Editing a minibinder against a DUF4844 domain-containing protein

The target was a DUF4844 domain-containing protein from a Bacteroidota bacterium.

Target sequence: MKKLLFFFISLFALHSVAVNKENKLQNNSPENIITGKLESFIKEKKFQPDEVLMYPGINSKPLKTKLTELVNESAKDFMQVAASNPSDESYQIKIKAGLERFNTYYSELSSEDLDRIYHYFEQLIEIVGLKNPGNYLKKWRYG

Starting minibinder, 67 residues: MPDPIRLARALGASMEELILLDYRRYVGKAVERFERRSKGASPEERAEAFAEFVELLAELYERYIAN

Folding the sequences together gives this model.
């Protein structure tokens, strides 16, 4: 856990190279860092077994592929917000829309699958540094 | 395959009660995993299983309780 914090701080420091010797950090916007992290998130395989979090994964390849597309659509929504006019409210709208994409699959999803989707949205919130994500994620799962 | 969180929510549990229920479910799973890996294990394997169990408990606490 503390390595993740150091990793985040190191990413900020490593964005230093630019045309100008002293302006390298000034030319690397937080938006570019966020977009890079979201692109990495999209490339990661989803719904795979995860022993650390005791997640068994999804065995059905068609279901795993479809749910991965839905999660990644939300990451693309976050990229769009980051590139345009980011605000807590703009991200909250995308969280709600993204979670609603899973509604038609609800009867096919185990408790562990629902928790995994919840975890992916927590990762998206953390990637963009969203200070007020609102209550939609917690309400979708718990409430 | 009913989701126990969904069932408890339908029965009127509060959001905090549901989060604690989910936390307790995962702690229970962590205990079961530790017991399985420790049974018949060498002292070194048991120590490794216990270290991983402690790390998992810390992660579950951070995920469900510390926030």

Nothing was measured in a lab; every structure and every effect on binding is a model's prediction.

For the first mutant, D3E/K29L, the predicted outcome was a loss of affinity. In the starting design, binder D3 sat in the loop before helix 1, making a hydrogen bond to target S111 and a salt bridge with target R141. Binder K29, on helix 2, lay against target M54 and paired with target E112. Glutamate kept the charge at position 3 but lengthened the side chain, while leucine removed the charge at position 29. The mutant could not be placed on the target with confidence, and neither edit could be blamed alone. The starting design remained the baseline, the best design so far.

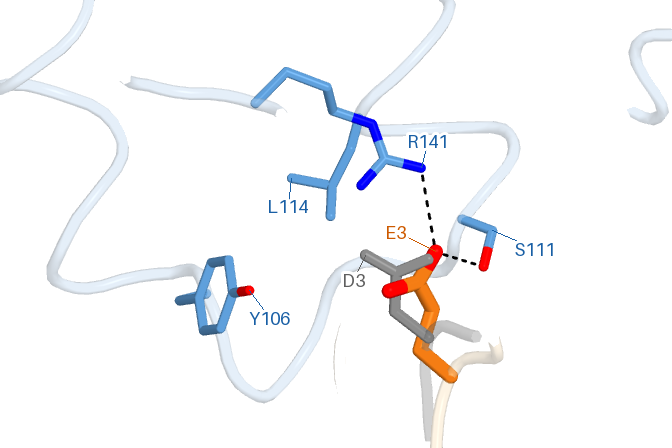
Binder edit D3E, with the old side chain in gray, the new one in orange, and target Y106, S111, L114 and R141 in blue. Here and below, any dashes link polar atoms that lie close in one sampled model; the text goes by what most predictions agree on, which may be fewer bonds.

After L18P, the binder showed a large predicted loss in affinity relative to the baseline. Binder L18 had rested against target Y142 from helix 2, and no reliable complex emerged with proline there. Proline lacks the backbone NH that a helix uses for hydrogen bonding, so it probably distorted the helix carrying much of the interface.

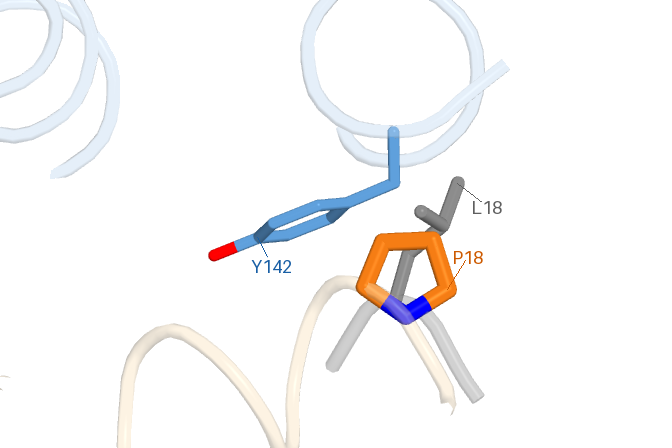
Binder edit L18P beside target Y142.

K29H probably left the binder holding the target less tightly. Histidine still touched target M54, but it is shorter than lysine and mostly uncharged, and the salt bridge to target E112 disappeared. Binder A30 and L56 also came away from target M54, while binder R33 traded a hydrogen bond to the backbone of target E51 for a salt bridge with its side chain. That new pairing apparently did not cover the losses.

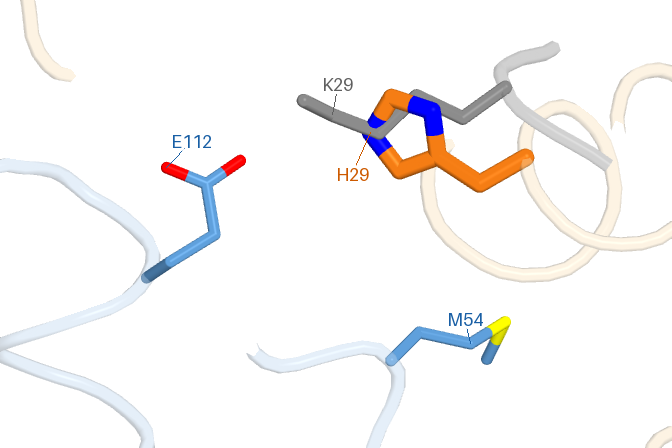
Binder edit K29H with target M54 and E112.

Predicted binding by the A58M mutant resembled that of the baseline. Neither alanine nor methionine at this helix 3 position kept a steady contact with the target, so the extra hydrophobic bulk presumably had nothing to pack against. A hydrogen bond appeared between binder R6 and target Y106 without evident benefit, and the edit was not kept.

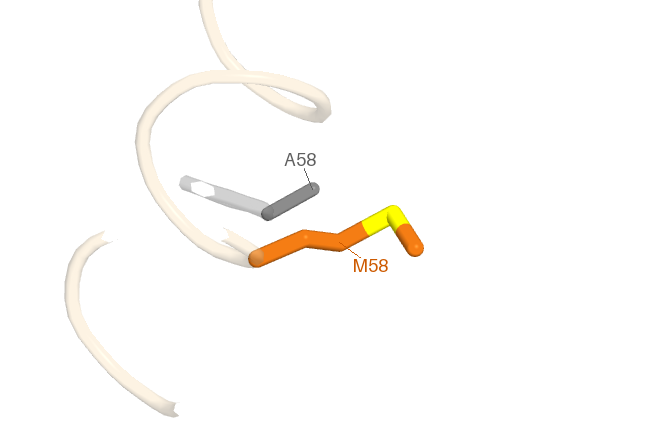
Binder edit A58M, with no target residue close enough to be drawn.

Next came R6E, which neither raised nor lowered the computed affinity appreciably. Despite reversing the charge on this helix 1 residue, glutamate leaned on target Y106 as arginine had, suggesting that the contact depended little on charge. Binder R9 gained a hydrogen bond to the backbone of target R141, and binder D3 lost its bond to target S111. The baseline stayed as it was.

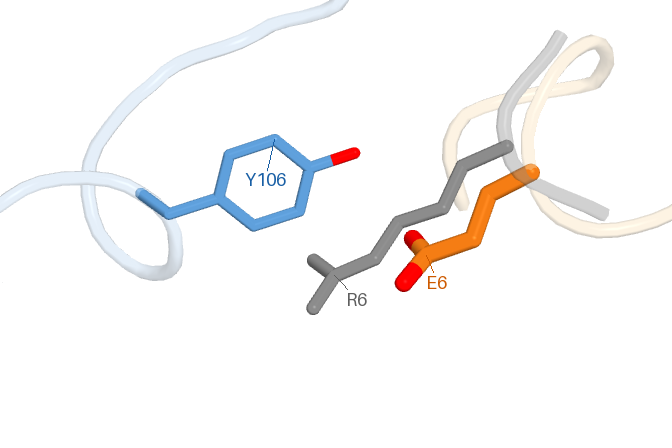
Binder edit R6E beside target Y106.

The prediction for A30E was a far worse binder. The methyl group of binder A30, on helix 2, had been tucked against target M54. The mutant had no trustworthy bound structure, but a likely explanation is that glutamate brought both bulk and a charge into a snug hydrophobic contact.

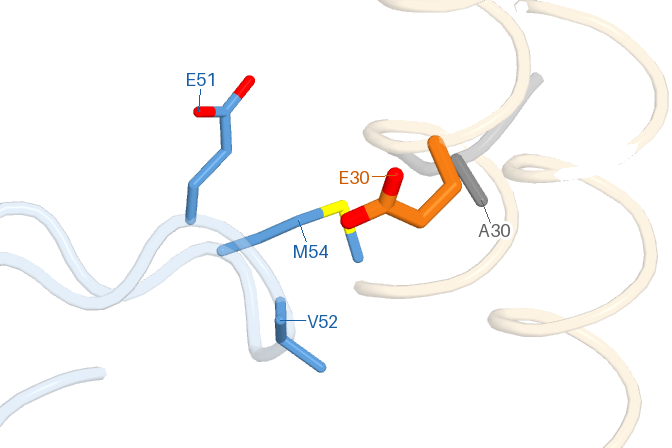
The A30E mutant laid onto the earlier design's pose, with target E51, V52 and M54.

For L18A, the predicted outcome was a large gain of affinity. The smaller side chain still touched target Y142. Elsewhere, binder R9 gained a hydrogen bond to the backbone of that tyrosine and binder D3 gained one to target Y106, while packing was lost between binder D3 and target S111 and between binder M15 and target K139. Trimming the leucine may have let the binder settle better around target Y142. Alanine also favors a helix, which could explain why it fared so differently from proline. L18A was carried forward in the new baseline.

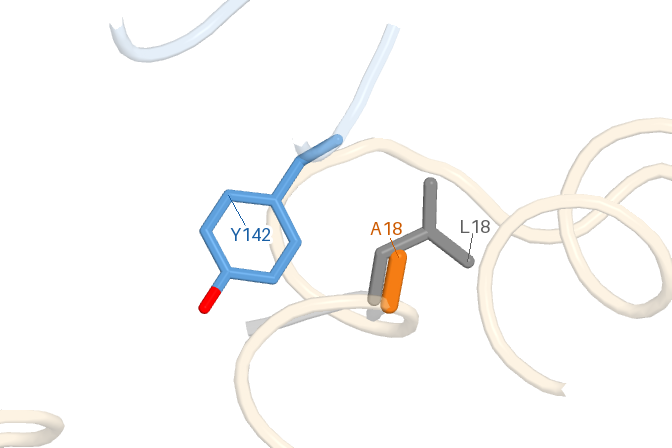
Binder edit L18A beside target Y142.

After D3T, the modelled affinity fell far below that of the new baseline. Binder D3 had been hydrogen bonding to target Y106 and S111, touching target L114 and pairing with target R141. Threonine, neutral and branched close to the backbone, merely rested against S111. Binder I5 also lost its packing against target R141, as did binder R9 against target Y142. The aspartate's carboxylate seemed to anchor this whole end of the binder.

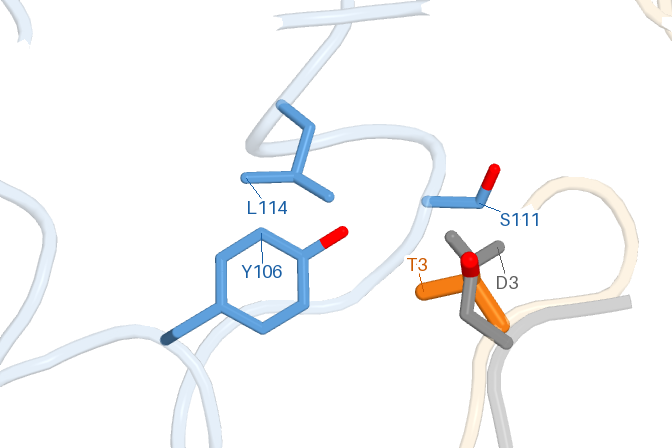
Binder edit D3T, with the old binder laid onto the new pose near target Y106, S111 and L114.

D3Q/A30Y was expected to leave the binder much more weakly bound. Glutamine removed the negative charge facing target R141, and tyrosine put a large ring where alanine had met target M54. Either change could have been costly, but with both made together and no dependable pose, their effects could not be separated.

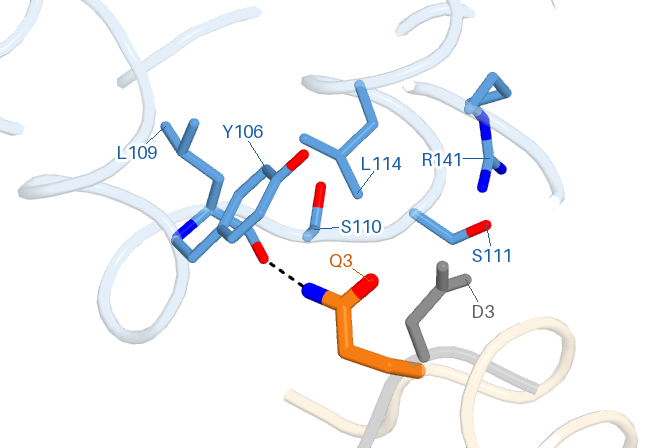
Binder edit D3Q among target Y106, L109, S110, S111, L114 and R141.

Computed binding by the M1E/E59Q mutant was about level with the baseline. Binder position 1 had no lasting target contact before or after. On helix 3, binder E59 had only grazed target L53, whereas the glutamine lay against target F7. Binder M15 picked up contact with target K139, and binder Y26 with target M54. These added contacts brought no clear predicted gain, and neither edit was kept.

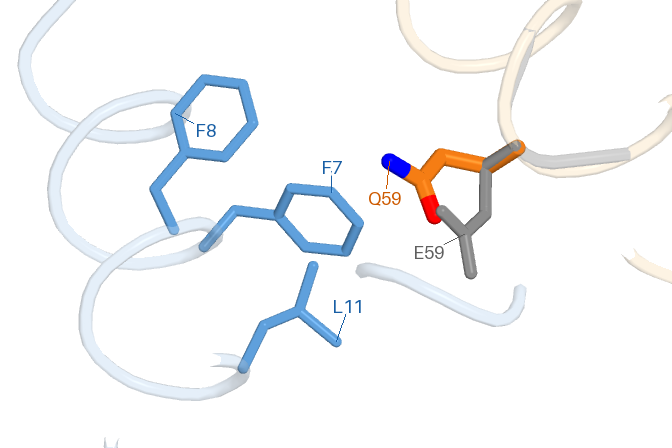
Binder edit E59Q, with the old binder laid onto the new pose near target F7, F8 and L11.

Then came L56T, which raised the predicted affinity above the baseline. Leucine at this helix 3 position had pressed against target M54. Threonine instead sat against target V52 and made a hydrogen bond to its backbone. A loop often leaves backbone groups free to bond, so a small side chain with both a hydroxyl and a methyl group plausibly suited this target loop better than a purely hydrophobic one. Binder Y26 also gained packing against target M54 and E112, although binder E52 ended up near the like charge of target E51. L56T joined L18A in the baseline.

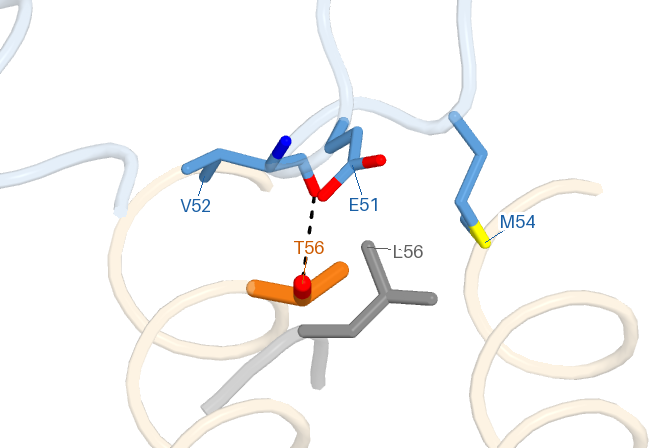
Binder edit L56T with target E51, V52 and M54.

R6A came out as a neutral change in predicted binding. Alanine scarcely reached target Y106, where the arginine had packed, and binder R25 gained a hydrogen bond to target S111. Together with the earlier charge reversal, this suggested that the side chain at binder position 6 contributed little. The edit was not carried forward.

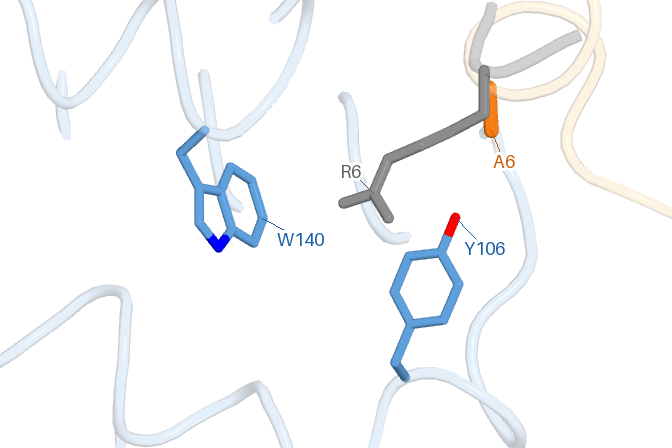
Binder edit R6A with target Y106 and W140.

For D22N/N67Q, the prediction was a gain of affinity. Binder D22, on helix 2, had packed against and hydrogen bonded to target Y142, but its negative charge sat close to that of target D115. Asparagine has nearly the same shape, no charge and an amide that can donate hydrogen bonds. It gave up the packing but bonded to both target residues, and binder R25 gained a bond to target S111. At the binder's C-terminus, residue 67 only brushed target E122 before and after. Relief of the repulsion at position 22 was therefore the likelier cause, though no mutant isolated it. Both edits entered the baseline.

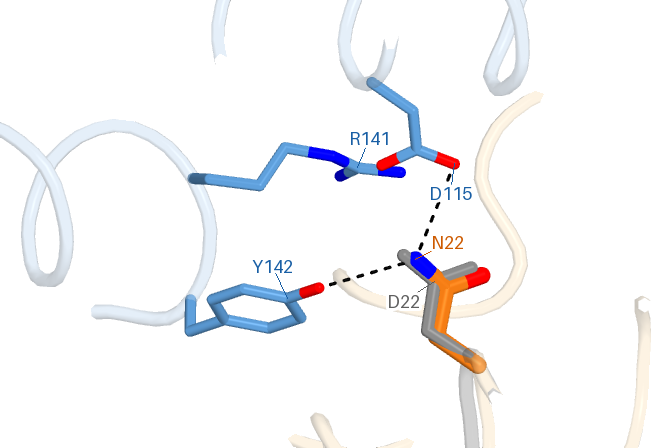
Binder edit D22N with target D115, R141 and Y142.

After D3Y/Y64D, the computed affinity dropped steeply. The first edit put a bulky neutral ring in place of the aspartate that held target S111 and R141. The second removed a helix 3 tyrosine that had hydrogen bonded to target H119, leaving a short acid. No convincing complex was found. The loss fitted the earlier results at binder position 3, but Y64D may have shared in it.

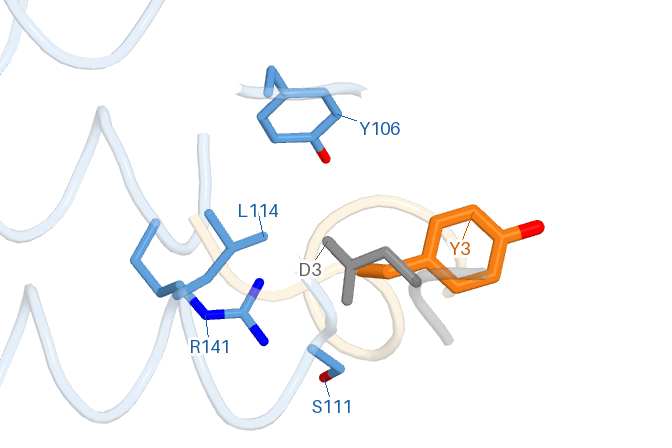
Binder edit D3Y, with the mutant laid onto the earlier design's pose near target Y106, S111, L114 and R141.

A30W was predicted to leave the binder gripping the target far less tightly. Tryptophan itself found new contacts, lying against target V52 as well as M54 and hydrogen bonding to the V52 backbone, and binder R63 gained a salt bridge with target E122. However, binder R25 lost its salt bridge with target D115, and binder Y26 lost its packing against target M54 and E112. The large ring seemed to win its own contacts at the expense of its neighbors on helix 2.

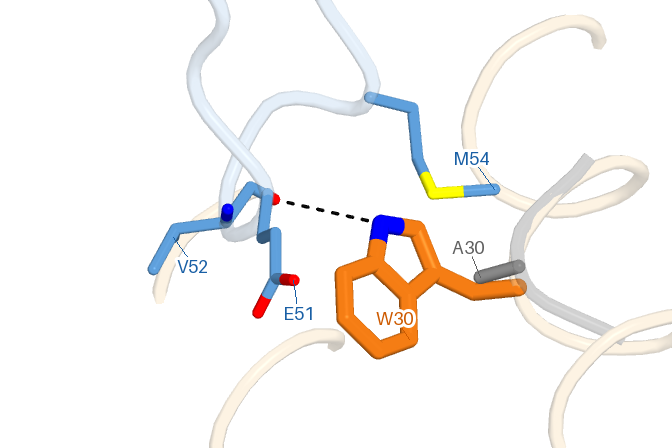
Binder edit A30W with target E51, V52 and M54.

Modelled binding by the K29N mutant trailed that of the baseline. Like histidine before it, asparagine stayed against target M54 but gave up the salt bridge with target E112. Binder R25 also lost its pairing with target D115, along with its unfavorable closeness to target R141. Both single edits at position 29 suggested that touching the methionine was not enough, and that lysine's reach and positive charge mattered.

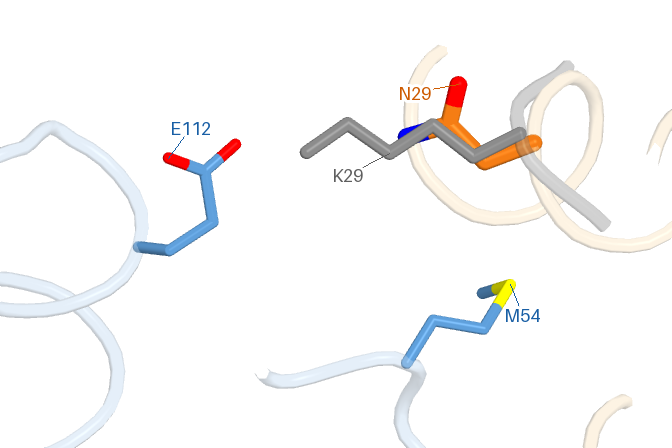
Binder edit K29N with target M54 and E112.

With L60S, the expected affinity was lowered relative to the baseline. Binder L60, on helix 3, had made only glancing contact with target L53 and M54, and serine just skimmed L53. Binder R25 lost its hydrogen bond to target S111, while binder N22 and Y64 gained packing against target Y142 and D115, respectively. These mixed changes did not clearly explain the result. The leucine may have supported the binder's own fold in a way that a small polar residue could not.

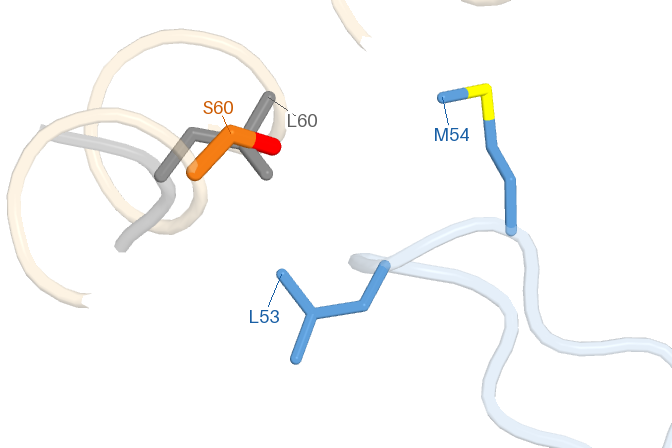
Binder edit L60S with target L53 and M54.

R6L was judged neutral for predicted affinity. In this baseline, binder R6 both packed against and hydrogen bonded to target Y106, whereas leucine hardly touched it. Binder R63 also lost a hydrogen bond to target H119. Position 6 again appeared tolerant, and the arginine stayed.

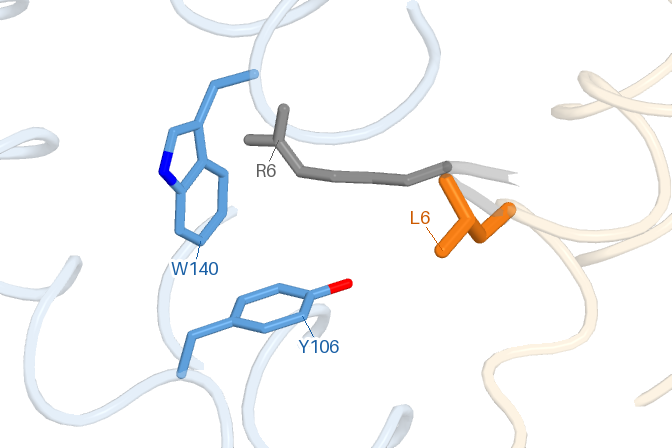
Binder edit R6L with target Y106 and W140.

For R24L, the predicted outcome was essentially no change in affinity. Although it lay on helix 2, binder position 24 had no stable target contact as either arginine or leucine. The hydrogen bond from binder R63 to target H119 vanished here too, again without apparent cost, and the edit was not kept.

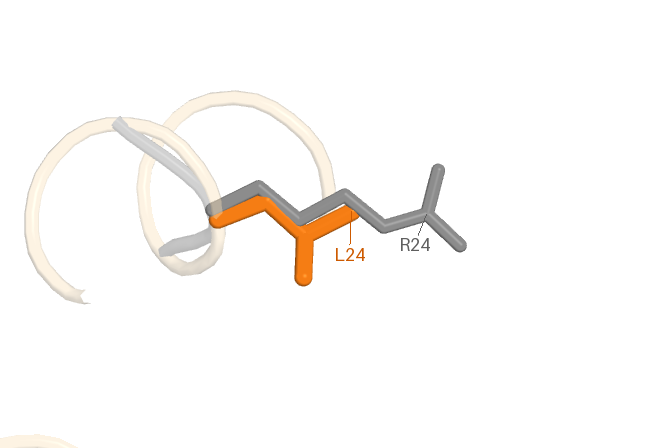
Binder edit R24L, with no target residue near enough to be drawn.

The best design overall carried L18A/D22N/L56T/N67Q. It was predicted to bind far better than the starting design, and its interface was modelled with confidence.

Final sequence: MPDPIRLARALGASMEEAILLNYRRYVGKAVERFERRSKGASPEERAEAFAEFVETLAELYERYIAQ

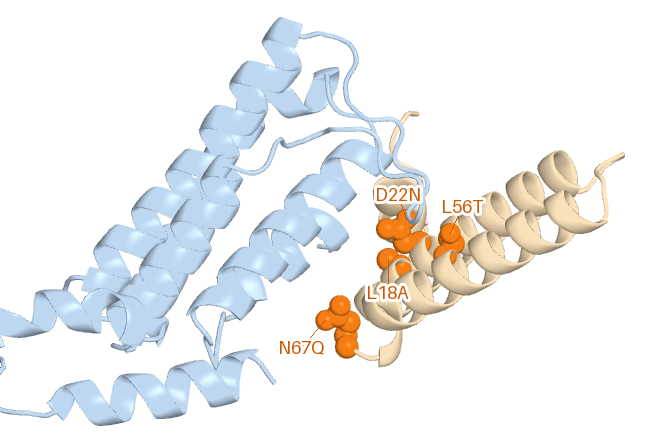
The whole final complex, with the target in pale blue, the binder in pale orange and the side chains changed by L18A/D22N/L56T/N67Q as orange spheres.

The predictions favored a binder that matched the target's charges closely. At binder position 3 they favored aspartate, facing target S111 and R141. Every mutant that replaced it did worse, although only threonine was tried alone. Across from the acidic target residues E112 and D115, they favored a long, positive lysine at position 29 and probably a neutral amide over an acid at position 22. Binder R25 and Y26 engaged the same patch, but were never edited.

Around target Y142, the final binder offered the hydrophobic side chains of I5, M15 and I19 and a hydrogen bond from R9, all likewise untested, and the predictions strongly preferred a small, helix-forming alanine at position 18. Along the target loop from E51 to M54, they favored alanine at binder position 30, a threonine able to bond to the backbone at 56, and leucine over serine at 60. Binder positions 1, 6, 24, 58 and 59 tolerated the edits tried without a clear gain. The changes to avoid, by these predictions, were proline at position 18, a bulky or acidic side chain at 30, and the loss of the salt bridges made by positions 3 and 29.